# Mutational analysis of a nanobody designed against a family 57 glycoside hydrolase

The target is a bacterial protein containing a glycoside hydrolase family 57 N-terminal domain, and the sequence used may represent a single domain. The site combines a helical surface bearing hydrophobic and basic side chains with neighboring strands and loops.

Target sequence: MGFIKIKLKKRKDIVKFNFLYSLHQHLGWPRSDKYNPEQIYIYTTDDLFDINKKVLFRIKNWVSFDII

Starting nanobody, 125 residues: DVQLVESGGGLVNPGGSLRLSCAASGRTISNHVVGWFRQAPGKEREFVVAILPDGDTIDAVSLEGRFTISRDNAKNTVYLQINSLRPEDTAVYYCASQEVIPGDDYIGFLVSIYWGQGTLVTVSS

In silico complex, binder last:
């Protein structure tokens, strides 16, 4: 188990990100800290990393973020 | 618990328009993200458009502005206006909602998405 870290350009986009990511069941578990909510850790399994990357690139159509 | 019921589907000629309704019961959805999805025969369900509690929207790429979402909180209902209908718009249209937790502006938990049963839109060829 590992994680992918992203940083949203706009903190308010966390609602958009959560909705768009939640459309993909069994992909992973996004978490952020309430003091730095724009920094999102997506916990997932090794076999799902590539699928997560593809989904994240699709989400970039609506939400600006960097993969760190 | 939220129950979503879609309505307004039917048979329509190309170039026509339809307004779909997503009526919610059980709880208010004014603090939900509400989205429309569609599934054509033999295809995967695809995202169409969503509206956030603040009125901001998320539009699917390449729908050419033909789909407009709106929210009427007094009626606990979300609408999808579909204009310039084409045969490729034929699908079962689903609404879905996801609560935005009050006072929570971070991701602490996965929040469940509630789905309706769908309404069929058929555009004659």
């Amino acid at each position: 188990m590992g994680f992918i870290k992203i940083k949203l350009k706009k903190r308010k986009d966390i609602v958009k990100f959560n909705f768009l990511y939640s459309l993909h069941q069994h992909l992973g578990w996004p978490r952020s800290d309430k003091y730095n909510p724009e920094q999102i850790y997506i916990y997932t399994t090794d076999d799902l990393f590539d699928i997560n990357k593809k989904v994240l690139f699709r989400i970039k159509n609506w939400v600006s973020f960097d993969i760190i | 618990d939220v129950q979503l019921v879609e309505s307004g589907g039917g048979l329509v000629n190309p170039g026509g328009s339809l307004r779909l309704s997503c009526a919610a019961s059980g709880r208010t959805i004014s603090n939900h993200v509400v989205g429309w999805f569609r599934q054509a025969p033999g295809k995967e369900r695809e995202f169409v458009v969503a509206i956030l509690p603040d009125g901001d929207t998320i539009d699917a790429v390449s729908l050419e502005g033909r789909f407009t979402i709106s929210r009427d909180n007094a009626k606990n209902t979300v609408y999808l206006q579909i204009n310039s209908l084409r045969p490729e718009d034929t699908a079962v249209y689903y609404c879905a909602s996801q609560e935005v937790i009050p006072g929570d502006d971070y991701i602490g938990f996965l929040v469940s998405i509630y789905w309706g049963q769908g309404t069929l839109v058929t555009v004659s060829s």

Numbering runs sequentially along each chain rather than by an antibody scheme. All structures and binding effects are computed estimates that have not been tested experimentally. Each step mutates the nanobody's parent sequence, the best design up to that point.

Step 1. L to I at position 52 and I to S at position 58 alter CDR2, where L52 contacts target V15 and K16, and I58 contacts target K16, L20 and W62. The pair gives a worse binder in the prediction. I52 keeps its partners, while S58 hydrogen-bonds to K16 but leaves L20 and W62. Lost hydrophobic contact is a plausible cause, although neither mutation is isolated.

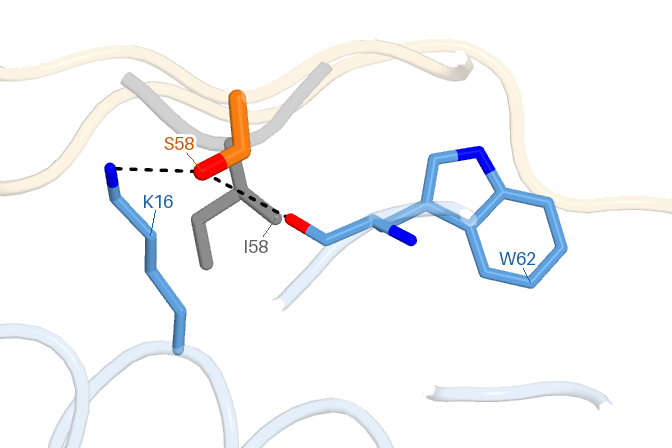
I to S at position 58 near target K16 and W62, with the old binder laid onto the new pose (old side chain gray, new orange, target blue). Throughout, dashed lines are the polar contacts of just the one model drawn; only those that persist from model to model count as bonds in the text.

Step 2. V to T at position 33 changes a CDR1 residue lying against target F19. The variant is predicted to perform on par with the parent sequence, which is kept. Threonine retains the contact, probably because it shares valine's branched shape.

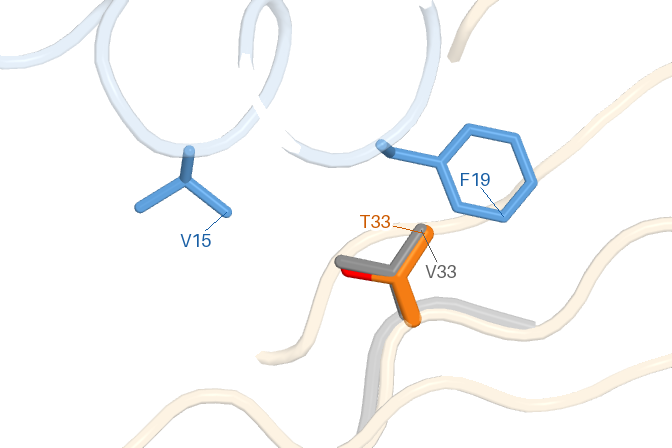
V to T at position 33, with target V15 and F19.

Step 3. D to L at position 59 replaces a CDR2 residue that forms a backbone hydrogen bond with target W62. Predicted affinity comes out about even, and the parent stays. L59 only grazes W62, suggesting that the bond contributes little.

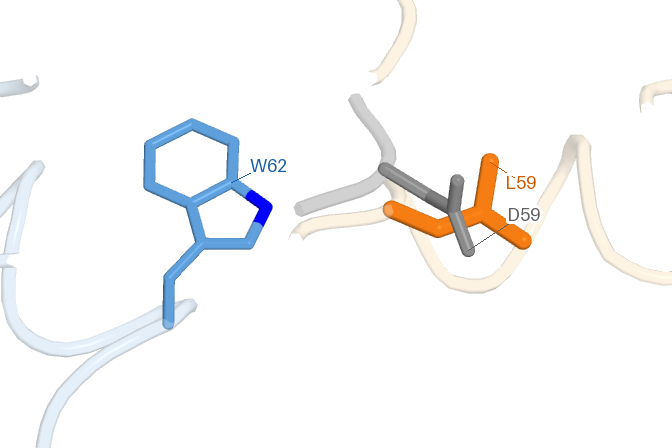
D to L at position 59, with target W62.

Step 4. G to D at position 108 and L to N at position 110 change CDR3 residues that lack stable target contacts. The result is a better predicted binder, which becomes the parent sequence. D108 just reaches target N18, and N110 just reaches target W29. Nearby, nanobody D105 gains a salt bridge with target R31 and a backbone hydrogen bond with target S32. The benefit may come indirectly from loop positioning and cannot be assigned to either mutation.

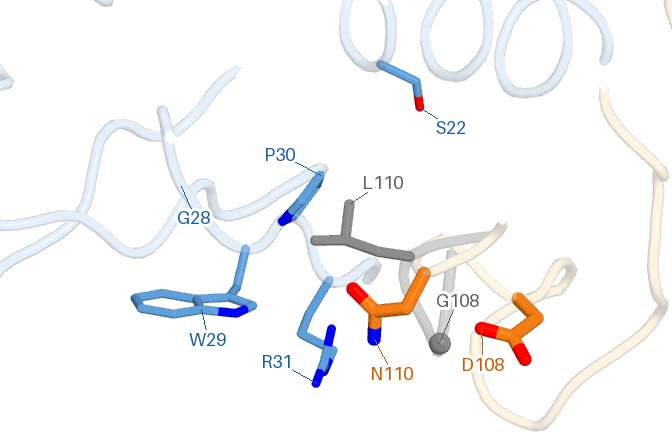
G to D at position 108 and L to N at position 110, with target S22 and G28 through R31.

Step 5. V to T at position 33, beside target F19, is combined with F to L at position 109, where the CDR3 ring contacts target I14, N18, P30, R31, S32 and I40. The modeled variant performs about as well as the parent and is not adopted. L109 keeps most of these partners and forms backbone hydrogen bonds with N18 and P30. Nanobody D105 loses its R31 and S32 interactions while Y106 and I107 bond to S32, so gains may offset losses.

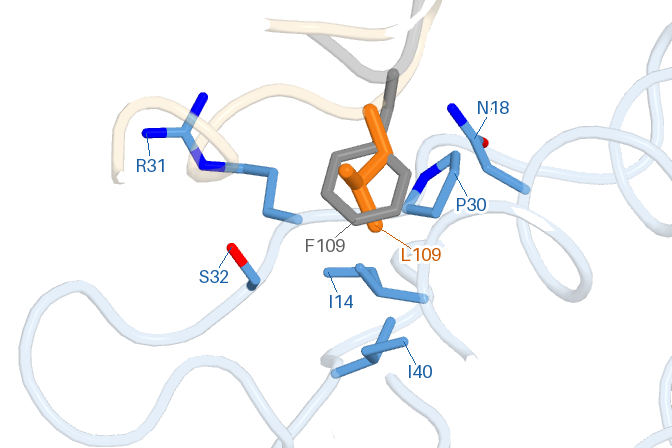
F to L at position 109, with target I14, N18, P30, R31, S32 and I40.

Step 6. E to R at position 99 reverses the charge of a CDR3 residue with no lasting target contact. Computed affinity falls behind the parent's. R99 makes no stable contact either, but nanobody D105 loses its salt bridge to target R31, and Y106 leaves target I14. Added positive charge may disturb the loop or suit this basic site poorly.

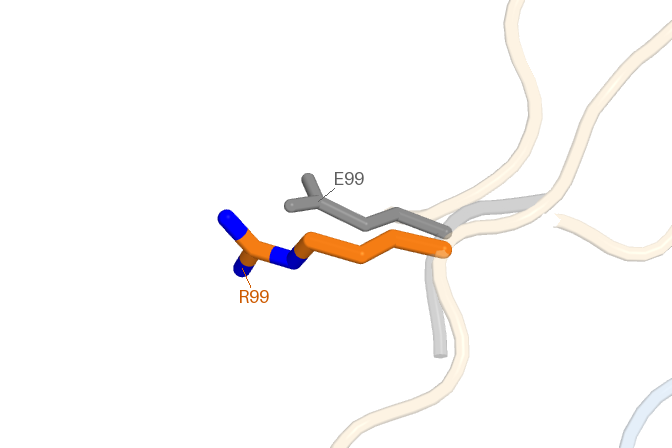
E to R at position 99, with no target residue close enough to draw.

Step 7. G to A at position 35 enlarges a CDR1 residue that skims target F19, and G replaces I at position 58, removing the side chain that meets target K16, L20 and W62. The prediction is a far worse binder. No reliable binding pose emerges, so neither crowding at 35 nor lost contact at 58 can be singled out.

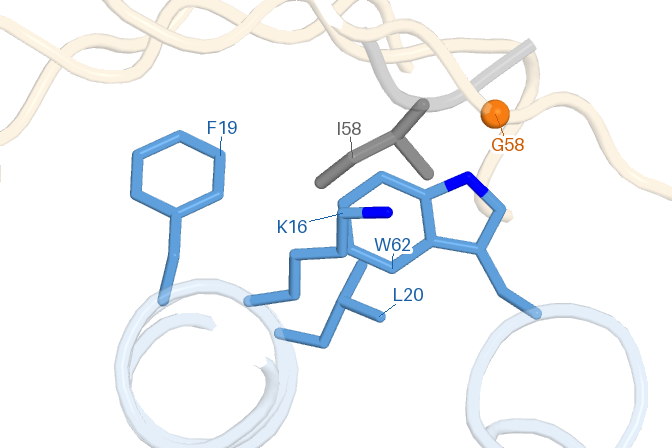
I to G at position 58, with target K16, F19, L20 and W62.

Step 8. Q to N at position 98 and D to Q at position 105 alter CDR3, where Q98 contacts target F19 and hydrogen-bonds to target S22, and D105 engages target R31 and S32. The variant is predicted to perform far worse than the parent. The pose shifts, N98 has no stable partner, and Q105 lies against target P37. Asparagine may be too short to reach S22, but the two effects are not separated.

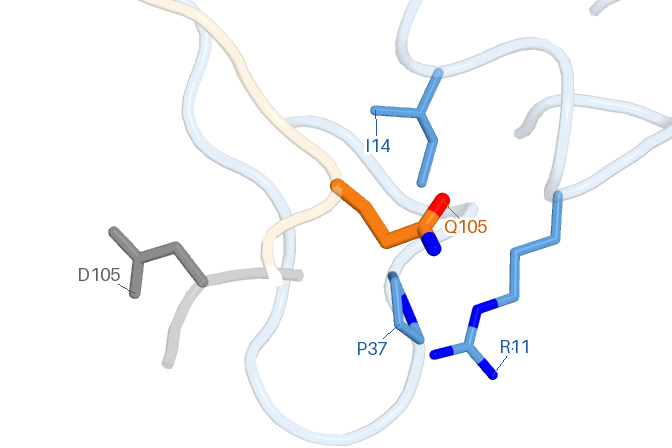
D to Q at position 105 near target R11, I14 and P37, with the old binder laid onto the new pose.

Step 9. D to H at position 56 and Y to L at position 106 replace a CDR2 residue salt-bridged to target K12 and K16 and a CDR3 ring contacting target R11, I14 and P37. Predicted affinity comes out far behind. The model finds no dependable pose, which could reflect loss of the charge, the ring or both.

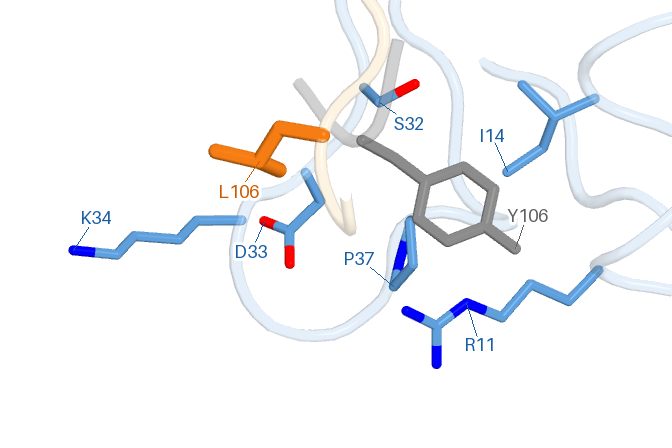
Y to L at position 106, with target R11, I14, S32 through K34, and P37.

Step 10. V to A at position 33 shortens the side chain against target F19, while F to L at position 109 again replaces the ring between target I14 and P30. This gives a much worse predicted binder. A33 still touches F19, and CDR3 rearranges much as in step 5. The two variants differ only at position 33, suggesting that alanine is too small there, at least alongside L109.

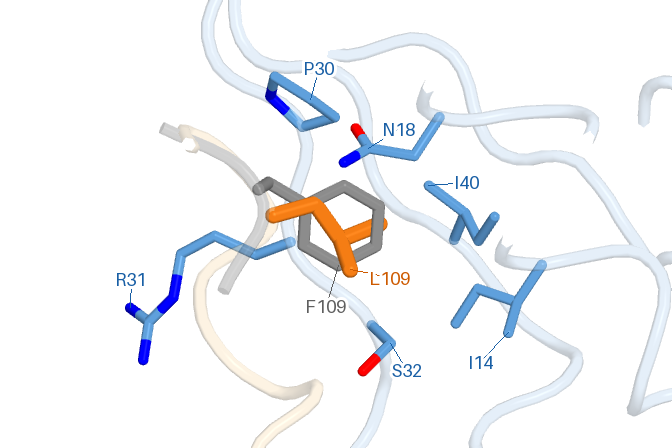
F to L at position 109, with target I14, N18, P30, R31, S32 and I40.

Step 11. F to G at position 109 removes the side chain that spans target I14, N18, P30, R31, S32 and I40. The modeled variant performs worse than the parent. G109 makes only a backbone hydrogen bond with P30. Nanobody I107 picks up P30 and S32, but apparently does not make up for the ring.

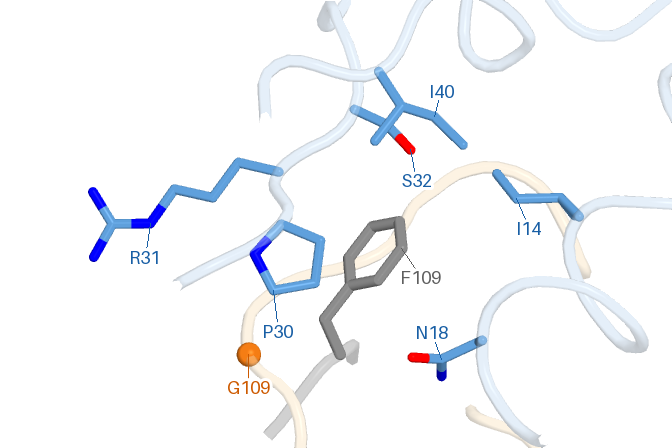
F to G at position 109, with target I14, N18, P30, R31, S32 and I40.

Step 12. G to K at position 35 puts a long, charged side chain at the edge of target F19. Computed affinity comes out far behind the parent's. K35 contacts F19, but the pose shifts: nanobody F37 leaves target F19 and L23, and F47 leaves target W62. This hydrophobic region probably cannot accommodate lysine without displacing the framework.

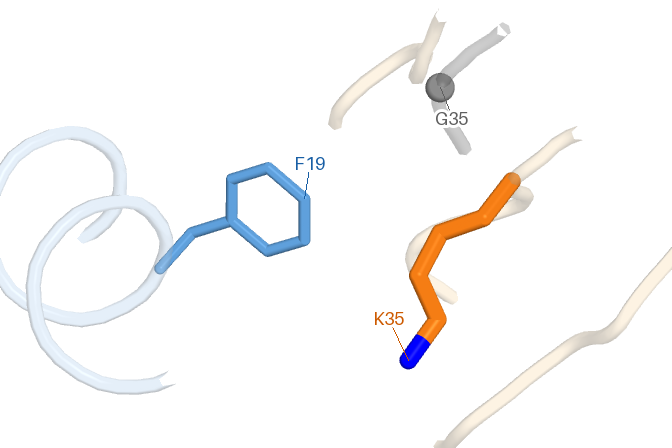
G to K at position 35, with target F19.

Step 13. I to A at position 58 trims the side chain contacting target K16, L20 and W62. The prediction is a far worse binder. A58 keeps only K16, and nanobody D105 also loses target R31 and S32. This single mutation supports a need for hydrophobic bulk at 58. The milder loss in step 1 might reflect serine's hydrogen bond or the accompanying I52.

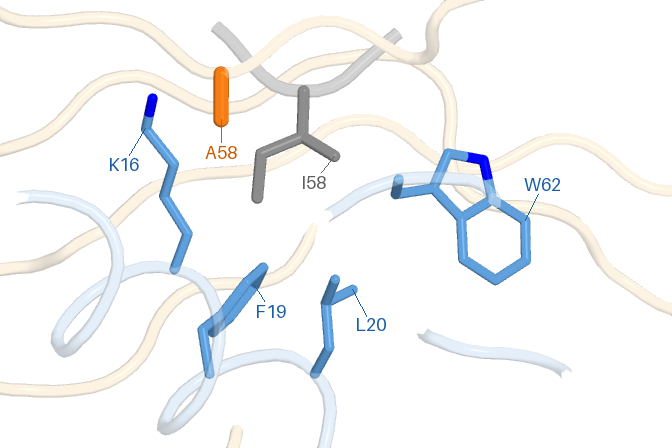
I to A at position 58, with target K16, F19, L20 and W62.

Step 14. D to P at position 105 replaces the residue that forms a salt bridge with target R31 and a backbone hydrogen bond with target S32. The variant is predicted to outperform the parent sequence and replaces it. P105 rests against target S32, K34 and P37. The salt bridge thus appears dispensable, and proline may help by stiffening CDR3 in a shape that fits the target loop.

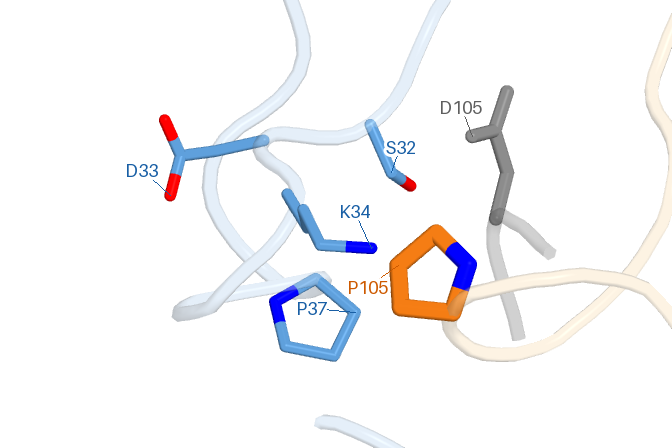
D to P at position 105 near target S32, D33, K34 and P37, with the old binder laid onto the new pose.

Step 15. F to L at position 109, now made alone in the proline-containing parent, replaces the ring contacting target I14, N18, P30, R31 and I40. Predicted affinity comes out far behind. L109 keeps these partners and adds backbone hydrogen bonds, but nanobody T57, P105 and Y106 lose contacts with target K16, S32 and R11, respectively. The contacts do not fully explain the contrast with step 5, though a stiffer loop may adapt less readily.

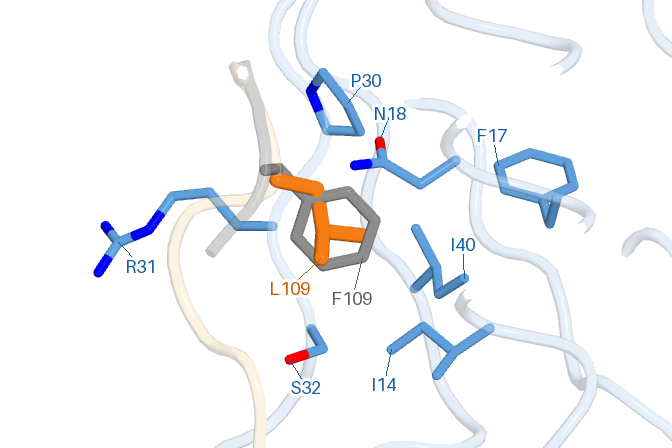
F to L at position 109, with target I14, F17, N18, P30, R31, S32 and I40.

Step 16. V to T at position 33, against target F19, is repeated in the current parent. There is essentially no change in predicted binding, and valine stays. T33 again holds the contact, consistent with shape mattering more than polarity here.

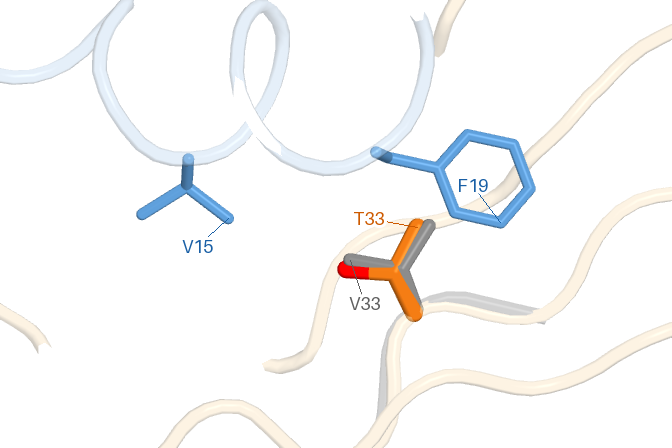
V to T at position 33, with target V15 and F19.

Step 17. T to S at position 28 changes a CDR1 residue without a stable target contact. The modeled variant performs on par with the parent and is not adopted. S28 also makes no lasting contact, which probably explains the tolerance.

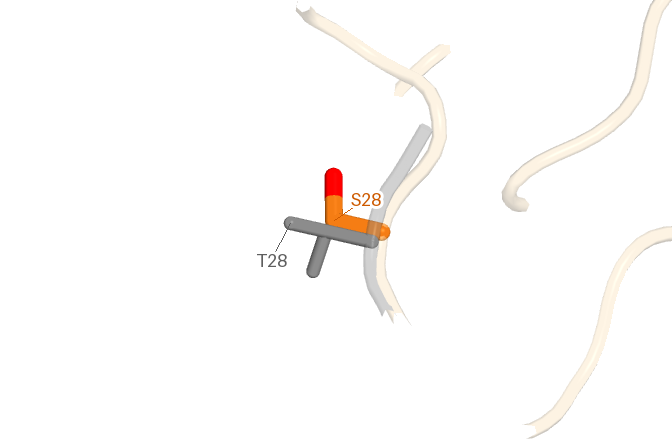
T to S at position 28, with no target residue close enough to draw.

The best design is that of step 14, carrying G to D at position 108, L to N at position 110 and D to P at position 105. It is predicted to bind far better than the starting nanobody, with a confidently modeled interface.

Final sequence: DVQLVESGGGLVNPGGSLRLSCAASGRTISNHVVGWFRQAPGKEREFVVAILPDGDTIDAVSLEGRFTISRDNAKNTVYLQINSLRPEDTAVYYCASQEVIPGDPYIDFNVSIYWGQGTLVTVSS

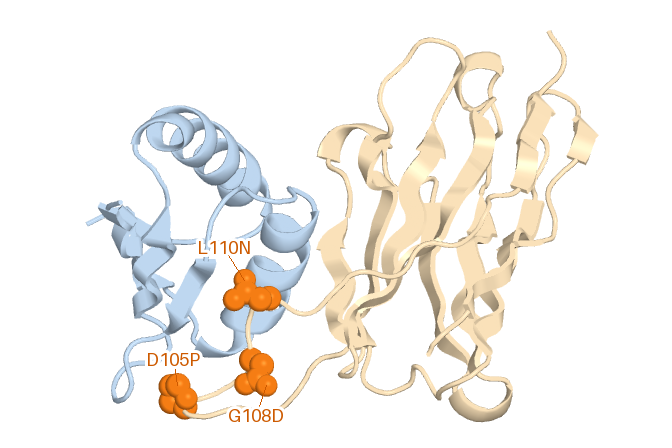
The final complex, with the target pale blue, the nanobody pale orange and the side chains that differ from the start shown as orange spheres.

The predictions favor a binder that covers the hydrophobic surface of target F19, L20, L23 and W62. This calls for a bulky nonpolar side chain such as isoleucine at nanobody position 58, valine or threonine at 33, and glycine at 35, with framework F37 and F47 left in contact. In CDR3 they favor phenylalanine at 109, between target I14 and P30, proline at 105 against the target loop, and the polar pair D108 and N110.

Nanobody D56, Q98 and Y106 supply a salt bridge, a hydrogen bond and an aromatic contact that appear worth keeping, although each was changed only alongside another mutation. Positions 28 and 59 tolerate the substitutions tried. The predictions disfavor small residues at 58, alanine at 33 alongside L109, lysine at 35, arginine at 99, and shrinking the side chain at 109, where leucine costs heavily once proline occupies 105.